# Substitutions in a minibinder against an organic solvent tolerance-like domain

The binder covered a largely hydrophobic surface formed by the target's β-strands, together with an adjoining acidic turn. The target was an organic solvent tolerance-like N-terminal domain-containing protein from Hyphomicrobiales, and the sequence used may represent a single domain.

Target sequence: MHNVLRQLFLIIIFACSVSTQSISSEKIKSFFSNSALNIESSSLEIIDSEKNAIFKGQVRIVNEDALLATDNLILHYSFDDITGDIQVEKITCEGNVLIEYENQVITSLNAVYDARANQLVFSDDVIISRDEGNAIKADKVSVDLNTMRIKMDSKSRVKAFITPNN

Starting binder, 66 residues: MKDLSPKAVLIIILLANGGRVRLSPESRKIYREKRKALRENGYSDDEVRAASKDIAILLAIRDFLN

Folding the sequences together gives this model.
Amino acid sequence: MHNVLRQLFLIIIFACSVSTQSISSEKIKSFFSNSALNIESSSLEIIDSEKNAIFKGQVRIVNEDALLATDNLILHYSFDDITGDIQVEKITCEGNVLIEYENQVITSLNAVYDARANQLVFSDDVIISRDEGNAIKADKVSVDLNTMRIKMDSKSRVKAFITPNN
Amino acid sequence: MKDLSPKAVLIIILLANGGRVRLSPESRKIYREKRKALRENGYSDDEVRAASKDIAILLAIRDFLN
């Protein structure tokens, strides 16, 4: 099952759920602890009229199990004014993308998460490494997070999974 | 994350919750009541939308802290 990429994304976001080192009765204080979810960048700009949050410069998002690093990260969110709900529509990582989760390392020039398509795409010089002796190179790697199907476009390795939106 | 605005806190919560923040049933009731009150007091649609966003942010932070 190819839940690793979806799980990695969700783990990065969800793993700041109450630190196990801070007992559950202290979950409020442990939520704001940088040890549970550490987000760093040179700057953070929130452009509310465009519904964007822009993390610039040596962006790093770290929890116990995973690391995301990139030069720039743009979070596009939406606000439902009927319900008051807020959600991510798209996350764009630009420049020197690095994701580490368990024994897997993924590097690329760019990455895009599209919430409506529930799709994660790594593009330009994609390298997926598992253990030191195993690597896959591709020009583009697309993950359909609904089906966990992975599509790799490359002269050396190409795999197609037929369900574009399901 | 020192001296973070409520909007910055919300962005962190949004990332922490897997990309979605939904108001609790209690908070959603408060949200609807506040929006209705704004409309009944003659605020424009743009004013209501802007105030609604601020209300939702504060309620979402309150929900997450509870």
């Amino acid at each position: 099952m190819h839940n690793v990429l979806r799980q990695l994304f969700l783990i990065i976001i969800f793993a700041c759920s109450v630190s196990t080192q801070s007992i559950s009765s202290e979950k409020i204080k442990s939520f704001f602890s940088n040890s549970a979810l550490n987000i760093e960048s040179s700057s953070l700009e929130i452009i509310d009229s465009e519904k964007n949050a822009i993390f610039k410069g040596q962006v790093r998002i770290v929890n116990e199990d995973a690391l995301l690093a990139t030069d720039n990260l743009i979070l596009h969110y939406s606000f439902d004014d009927i319900t008051g709900d807020i959600q991510v529509e798209k996350i764009t990582c630009e420049g020197n993308v690095l994701i580490e989760y368990e024994n897997q390392v993924i590097t690329s020039l760019n990455a895009v998460y599209d919430a409506r398509a529930n799709q994660l795409v790594f593009s330009d010089d994609v390298i997926i490494s598992r253990d030191e002796g195993n690597a896959i190179k591709a020009d583009k790697v697309s993950v359909d997070l609904n089906t966990m199907r992975i599509k790799m476009d490359s002269k050396s390795r190409v795999k197609a999974f037929i369900t574009p939106n399901n | 994350m020192k001296d973070l605005s409520p909007k910055a806190v919300l962005i962190i919560i949004l990332l922490a919750n897997g990309g979605r923040v939904r108001l609790s049933p209690e908070s959603r009731k408060i949200y609807r009541e506040k929006r209705k009150a704004l409309r009944e007091n003659g605020y424009s649609d743009d004013e209501v939308r802007a105030a609604s966003k601020d209300i939702a942010i504060l309620l979402a932070i309150r929900d997450f802290l509870n």

All structures and outcomes described here were computed, and none came from a binding measurement.

In the starting model, binder helix 1 lay against target Ile39, Phe55, Leu75 and Tyr77. The following loop made backbone hydrogen bonds with target Ile86 and Val88, while helices 2 and 3 met the turn between target Phe79 and Asp85. Each round introduced substitutions into the baseline, the best design up to that point, and was judged against it.

## Helix 1, the strand-pairing loop and helix 2

In round 1, scoring L15F+R20P+R28K suggested poorer binding. In helix 1, Phe15 reached target Ile61 and Ile91 but gave up leucine's contact with Leu75. In the loop, Pro20 lost arginine's hydrogen bond to target Gln87, and neighbouring Gly19 lost its backbone bond to target Val88. Lys28 in helix 2 preserved the salt bridge with target Asp85. Proline may have distorted the loop, or the larger ring may have displaced the helix, but these effects were not separated.

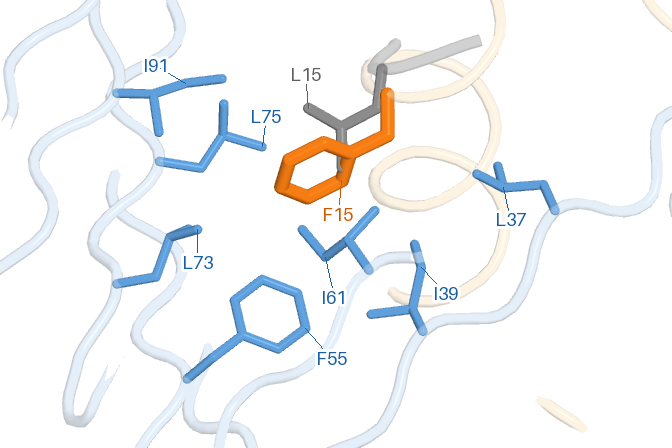
L15F near target Ile39, Phe55, Ile61 and Leu75, with the old binder laid onto the new pose (old side chain gray, new one orange, target residues blue). These views use one predicted model apiece and draw its polar contacts as dashes; the text goes by what most predictions agree on, which may be fewer bonds.

With R20K alone in round 2, binding was predicted to stay about the same. Lysine rested against target Gln87 without the hydrogen bond that arginine had made, so this bond from the loop appeared dispensable.

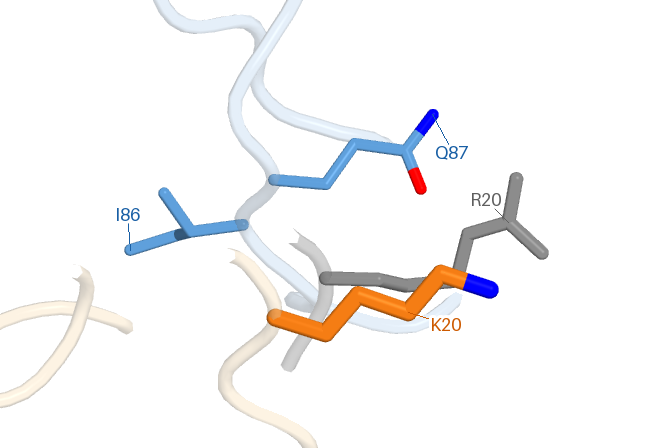
R20K beside target Ile86 and Gln87.

In round 3, R35V seemed to leave the computed affinity intact. Arg35 in helix 2 had touched target Asp81 and hydrogen-bonded to its backbone, whereas the shorter valine made no lasting contact. Polar bonds at a surface compete with water, which may explain why the loss went unpenalized.

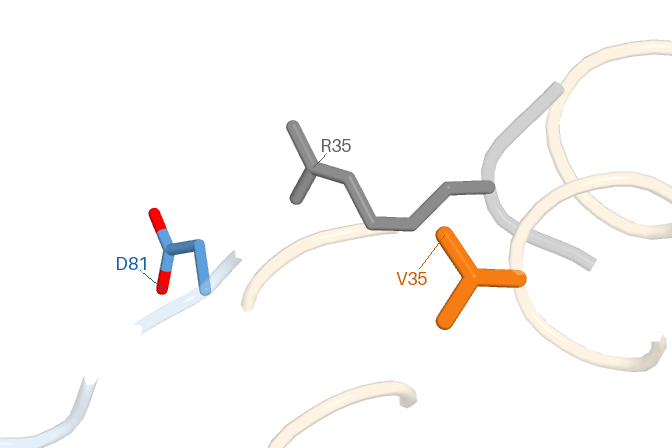
R35V near target Asp81.

## Helix 3 and the chain ends

Under M1E+A56E+L65F in round 4, predicted affinity fell steeply. In helix 3, Ala56 had sat against target Phe79 and Gly84, and Leu65 against target Ile28; the binder's Met1 had no stable partner. The variant could not be placed reliably, so its contacts were unknown. Forcing a charged glutamate into alanine's small space was a plausible cause, although it was not tested alone.

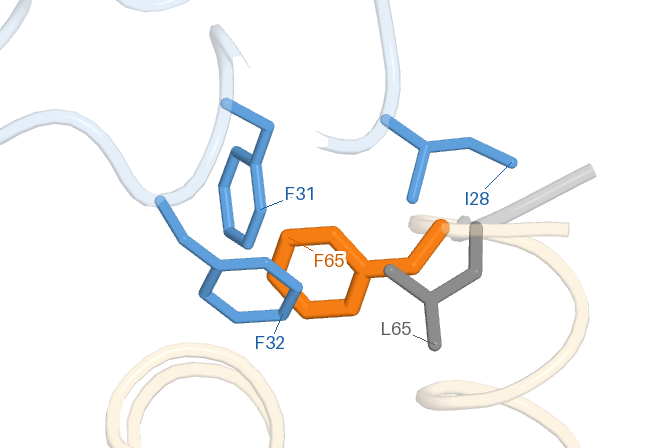
L65F near target Ile28, Phe31 and Phe32, with the variant laid onto the earlier pose.

Evaluation of K53F in round 5 pointed to better predicted binding. Lys53 in helix 3 had formed a salt bridge with target Asp48 and leaned on Phe79. Phenylalanine gave up the bridge and, in a shifted pose, nestled among target Tyr77, Phe79 and Ile86. Covering this aromatic and aliphatic patch was apparently worth more than the charge pair. The variant replaced the starting design as the baseline.

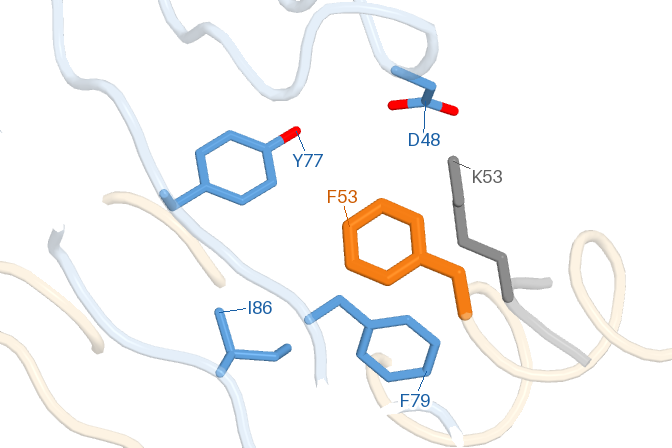
K53F among target Asp48, Tyr77, Phe79 and Ile86.

When L58I was introduced in round 6, modelled binding stayed about the same. Leu58 in helix 3 had only grazed target Ile23, and isoleucine made no persistent contact, consistent with a position outside the main interface.

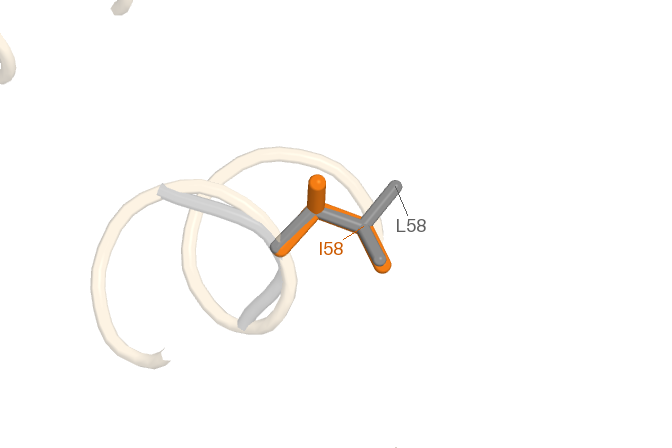
L58I with the old binder laid onto the new pose and no target residue close enough to be drawn.

In round 7, L65N appeared to preserve the predicted affinity. Leu65, at the end of helix 3, no longer had a stable target contact in this baseline, and asparagine merely brushed target Ser22, Ile23 and Ser24. Binder Leu15 lost contact with target Phe55 as the pose moved, without evident cost.

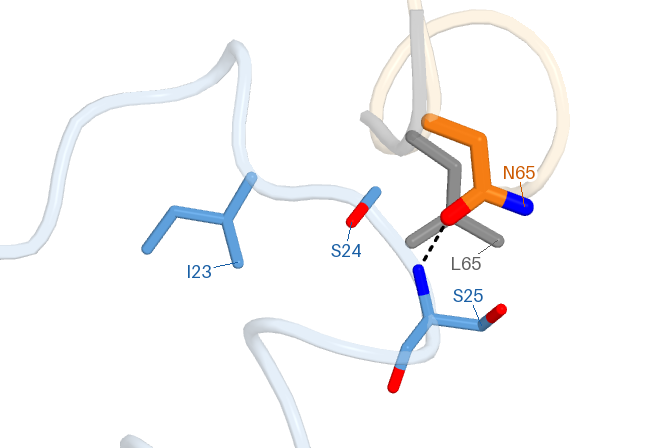
L65N near target Ile23, Ser24 and Ser25, with the old binder laid onto the new pose.

## The acidic turn and the rim of the hydrophobic face

Under R28K in round 8, computed affinity hardly moved. Either side chain linked helix 2 to target Asp85 through a salt bridge, suggesting that a positive charge of either kind served. New contacts with the target's N-terminal segment, at Arg6, Leu10 and Ser17, brought no clear benefit.

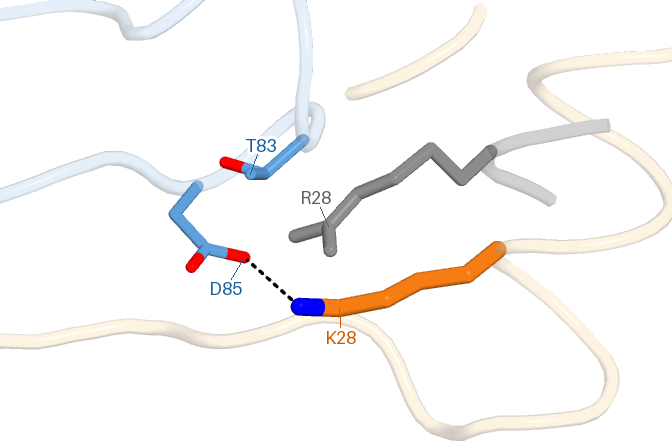
R28K beside target Thr83 and Asp85.

Scoring I12L in round 9 suggested essentially unchanged binding. Ile12 in helix 1 had rested on target Phe32 and Ile39, while leucine kept only a glancing contact with Ile39. Looser packing thus seemed tolerable here.

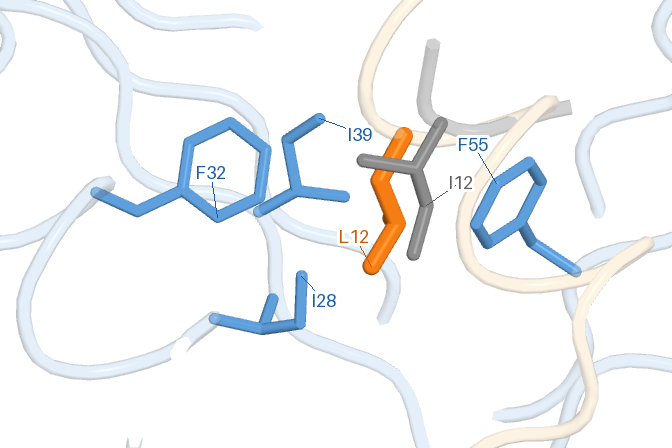
I12L near target Ile28, Phe32, Ile39 and Phe55.

With V9Q in round 10, binding was predicted to improve. Val9 in helix 1 had contacted target Ile28, whereas glutamine had no regular partner in the shifted pose. The contacts did not explain the gain, although a polar side chain may suit a position left facing solvent. V9Q joined K53F in the baseline.

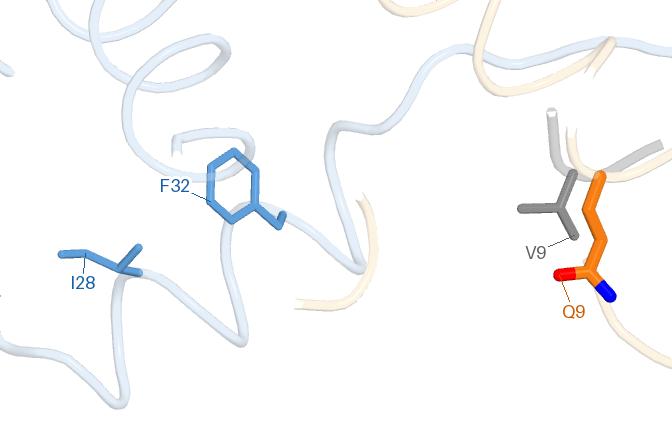
V9Q near target Ile28 and Phe32.

In round 11, F64Y seemed to leave modelled affinity as it was. Neither ring engaged the target consistently from this site near the end of helix 3, and the substitution was not retained.

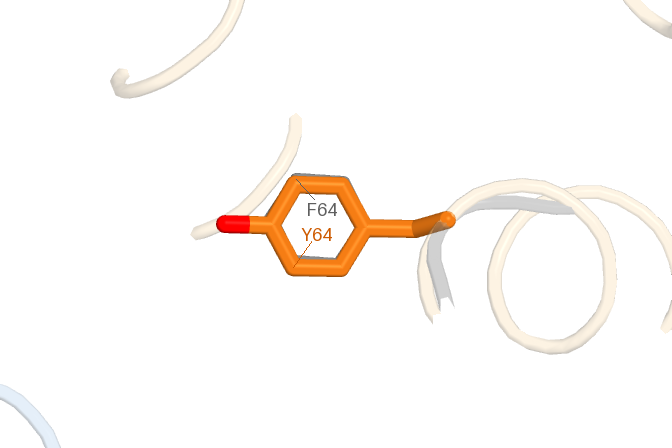
F64Y with the old binder laid onto the new pose and no target residue within drawing range.

## The aromatic patch and its neighbouring turn

Under I11L+R22K+F53V in round 12, predicted affinity dropped sharply. In helix 1, Leu11 kept isoleucine's contacts with target Ile46, Ala53 and Tyr77 but lost Phe55 and Leu75. Binder Val53 reached only target Phe79, where phenylalanine had also covered Lys51, Tyr77 and Ile86. In the loop, Lys22 lay against target Asp85 as arginine had. Thinner hydrophobic packing at binder positions 11 and 53 was the likely cause, with their shares unresolved.

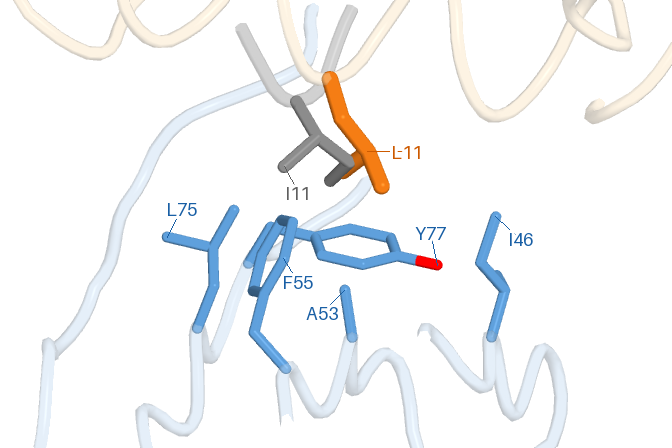
I11L among target Ile46, Ala53, Phe55, Leu75 and Tyr77.

Scoring R39V+F53Y+F64Y in round 13 suggested far better binding. Binder Tyr53 retained target Lys51, Phe79 and Ile86 and exchanged Tyr77 for Asp48; a ring with a polar tip may suit this boundary between hydrophobic and charged residues. Position 39 in helix 2 had no stable contact before or after, and binder Tyr64 only skimmed target Phe32.

The pose also shifted, bringing binder Met1, Leu4 and Arg49 against target Phe32, Phe31 and Phe79, respectively. F64Y had been neutral alone, but the gain could not be assigned to any one substitution. All three entered the baseline.

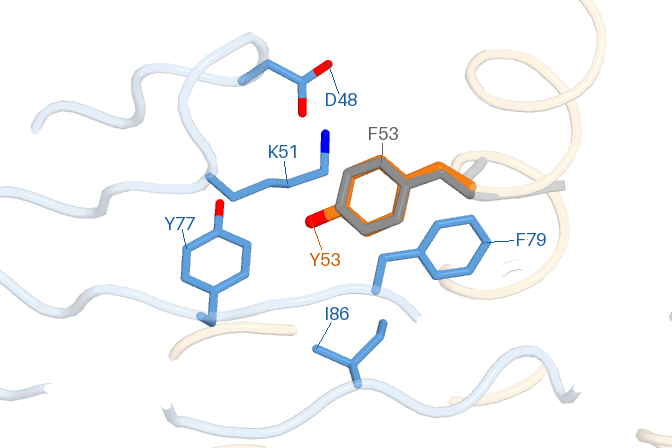
F53Y among target Asp48, Lys51, Tyr77, Phe79 and Ile86.

When Y31F+R35M+Y53L was introduced in round 14, computed binding weakened greatly. In helix 2, Phe31 preserved tyrosine's packing across the turn but lacked the hydroxyl to bond with the backbone of target Asp81. Binder Met35 lost arginine's hydrogen bond and salt bridge to that same residue, and Leu53 touched only target Phe79. Because position 35 had tolerated valine in an earlier baseline, the changes at 31 and 53 were the stronger suspects.

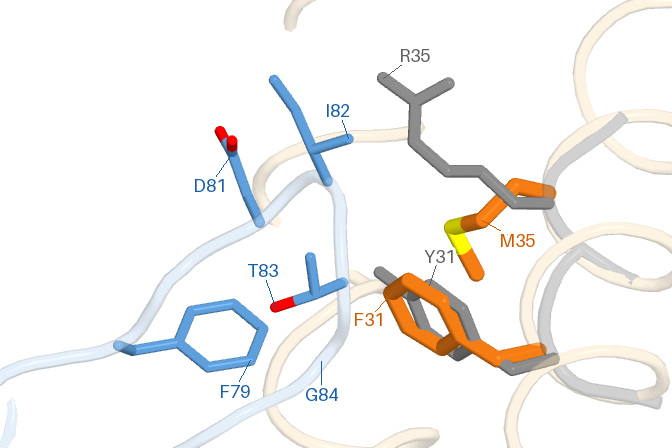
Y31F and R35M near target Phe79, Asp81, Thr83 and Gly84, with the old binder laid onto the new pose.

In round 15, V21M+R28K+R49V appeared to diminish predicted affinity severely. Arg49 in helix 3 had lain against target Phe79, bonded to its backbone and formed a salt bridge with Asp81; valine merely touched Asp81. In the loop, Met21 maintained the backbone bond to target Ile86, while binder Lys28 kept its salt bridge and added a bond to the backbone of target Thr83. Loss of Arg49 was the most visible explanation, although the bulkier methionine could have contributed.

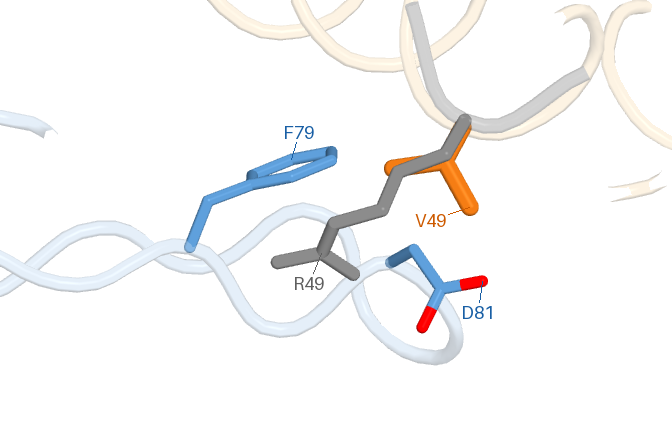
R49V beside target Phe79 and Asp81.

Under R49A+S52G+Y53V in round 16, modelled affinity declined steeply. All three substitutions shortened side chains on helix 3. Ala49 lost arginine's contacts, Gly52 scarcely reached target Phe79 where serine had rested on it, and Val53 retained Phe79 alone. The loss probably reflected poorer coverage around this target ring, perhaps compounded by glycine's tendency to destabilize helices.

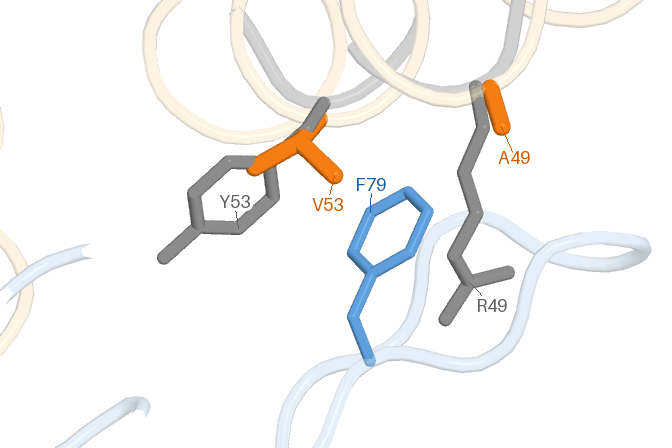
Y53V and R49A around target Phe79, with the old binder laid onto the new pose.

Evaluation of K2Y+L23F+Y53W in round 17 indicated poorer predicted binding. Binder Trp53 kept tyrosine's partners, added target Tyr77 and hydrogen-bonded to Asp48. However, Phe23 in the loop lost leucine's backbone hydrogen bond to target Asp85, and binder Arg22 and Ala56 parted from target Asp85 and Gly84, respectively. Position 2, near the binder's N-terminus, remained unengaged. Either enlarged side chain at 23 or 53 may have eased the binder away from the turn.

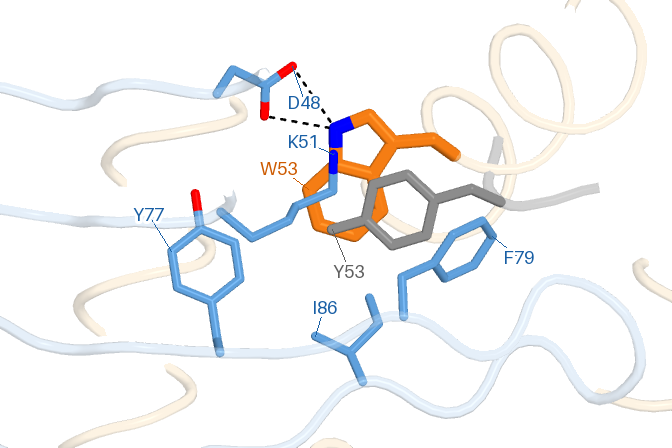
Y53W among target Asp48, Lys51, Tyr77, Phe79 and Ile86.

## Helix 1 against the target strands

With I12L+L14A+L23F in round 18, binding was predicted to weaken greatly. Leu14 in helix 1 had spanned target Tyr77, Ile86, Gln87 and Val88, whereas alanine only grazed Val88. Binder Leu12 kept target Ile39 but lost Phe31 and Phe32, and Phe23 in the loop again lacked the bond to target Asp85. Since I12L had earlier been tolerated, a cavity at position 14 was a likely cause, possibly together with L23F.

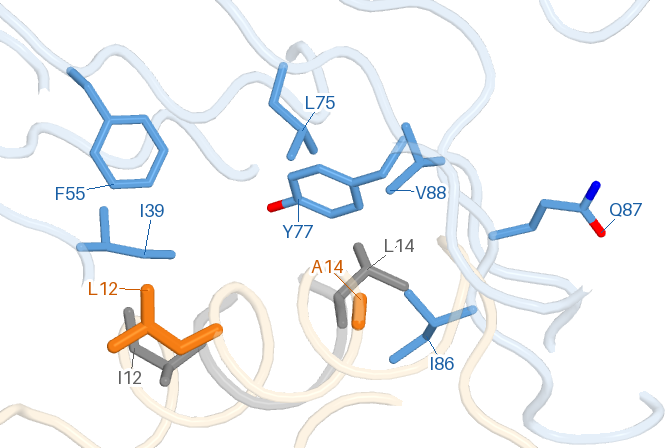
I12L and L14A near target Ile39, Tyr77, Ile86, Gln87 and Val88.

## The interface as a whole

The best design came from round 13 and was predicted to bind far better than the start. It differed from the starting binder by V9Q+R39V+K53Y+F64Y.

Final sequence: MKDLSPKAQLIIILLANGGRVRLSPESRKIYREKRKALVENGYSDDEVRAASYDIAILLAIRDYLN

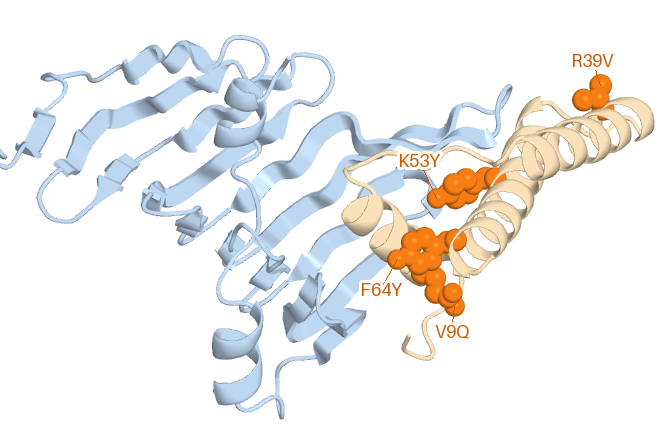
The final complex, with the target in pale blue, the binder in pale orange and side chains that differ from the start as orange spheres.

The predictions favored aliphatic side chains at binder positions 11, 14 and 15, where isoleucine and two leucines covered the target's hydrophobic strands, beside a loop whose backbone paired with target Ile86 and Val88. At binder position 53 they favored an aromatic ring against target Phe79 and Ile86: phenylalanine helped on its own, and tyrosine featured in the best design. Around the acidic turn, that design used binder Tyr31 and Arg49 to combine packing with hydrogen bonds, a positive charge at 28 opposite target Asp85, and a small alanine at 56. Glutamine was preferred to valine at binder position 9, while the single substitutions at 12, 20, 28, 35, 58, 64 and 65 made little difference.

The predictions disfavored variants that shortened binder Leu14 or Arg49, replaced the ring at 53 with an aliphatic side chain, removed the hydroxyl of Tyr31, placed a charge at 56 or lost the loop's backbone bonds. Each of these cautions came from combined substitutions, so the individual costs remained uncertain.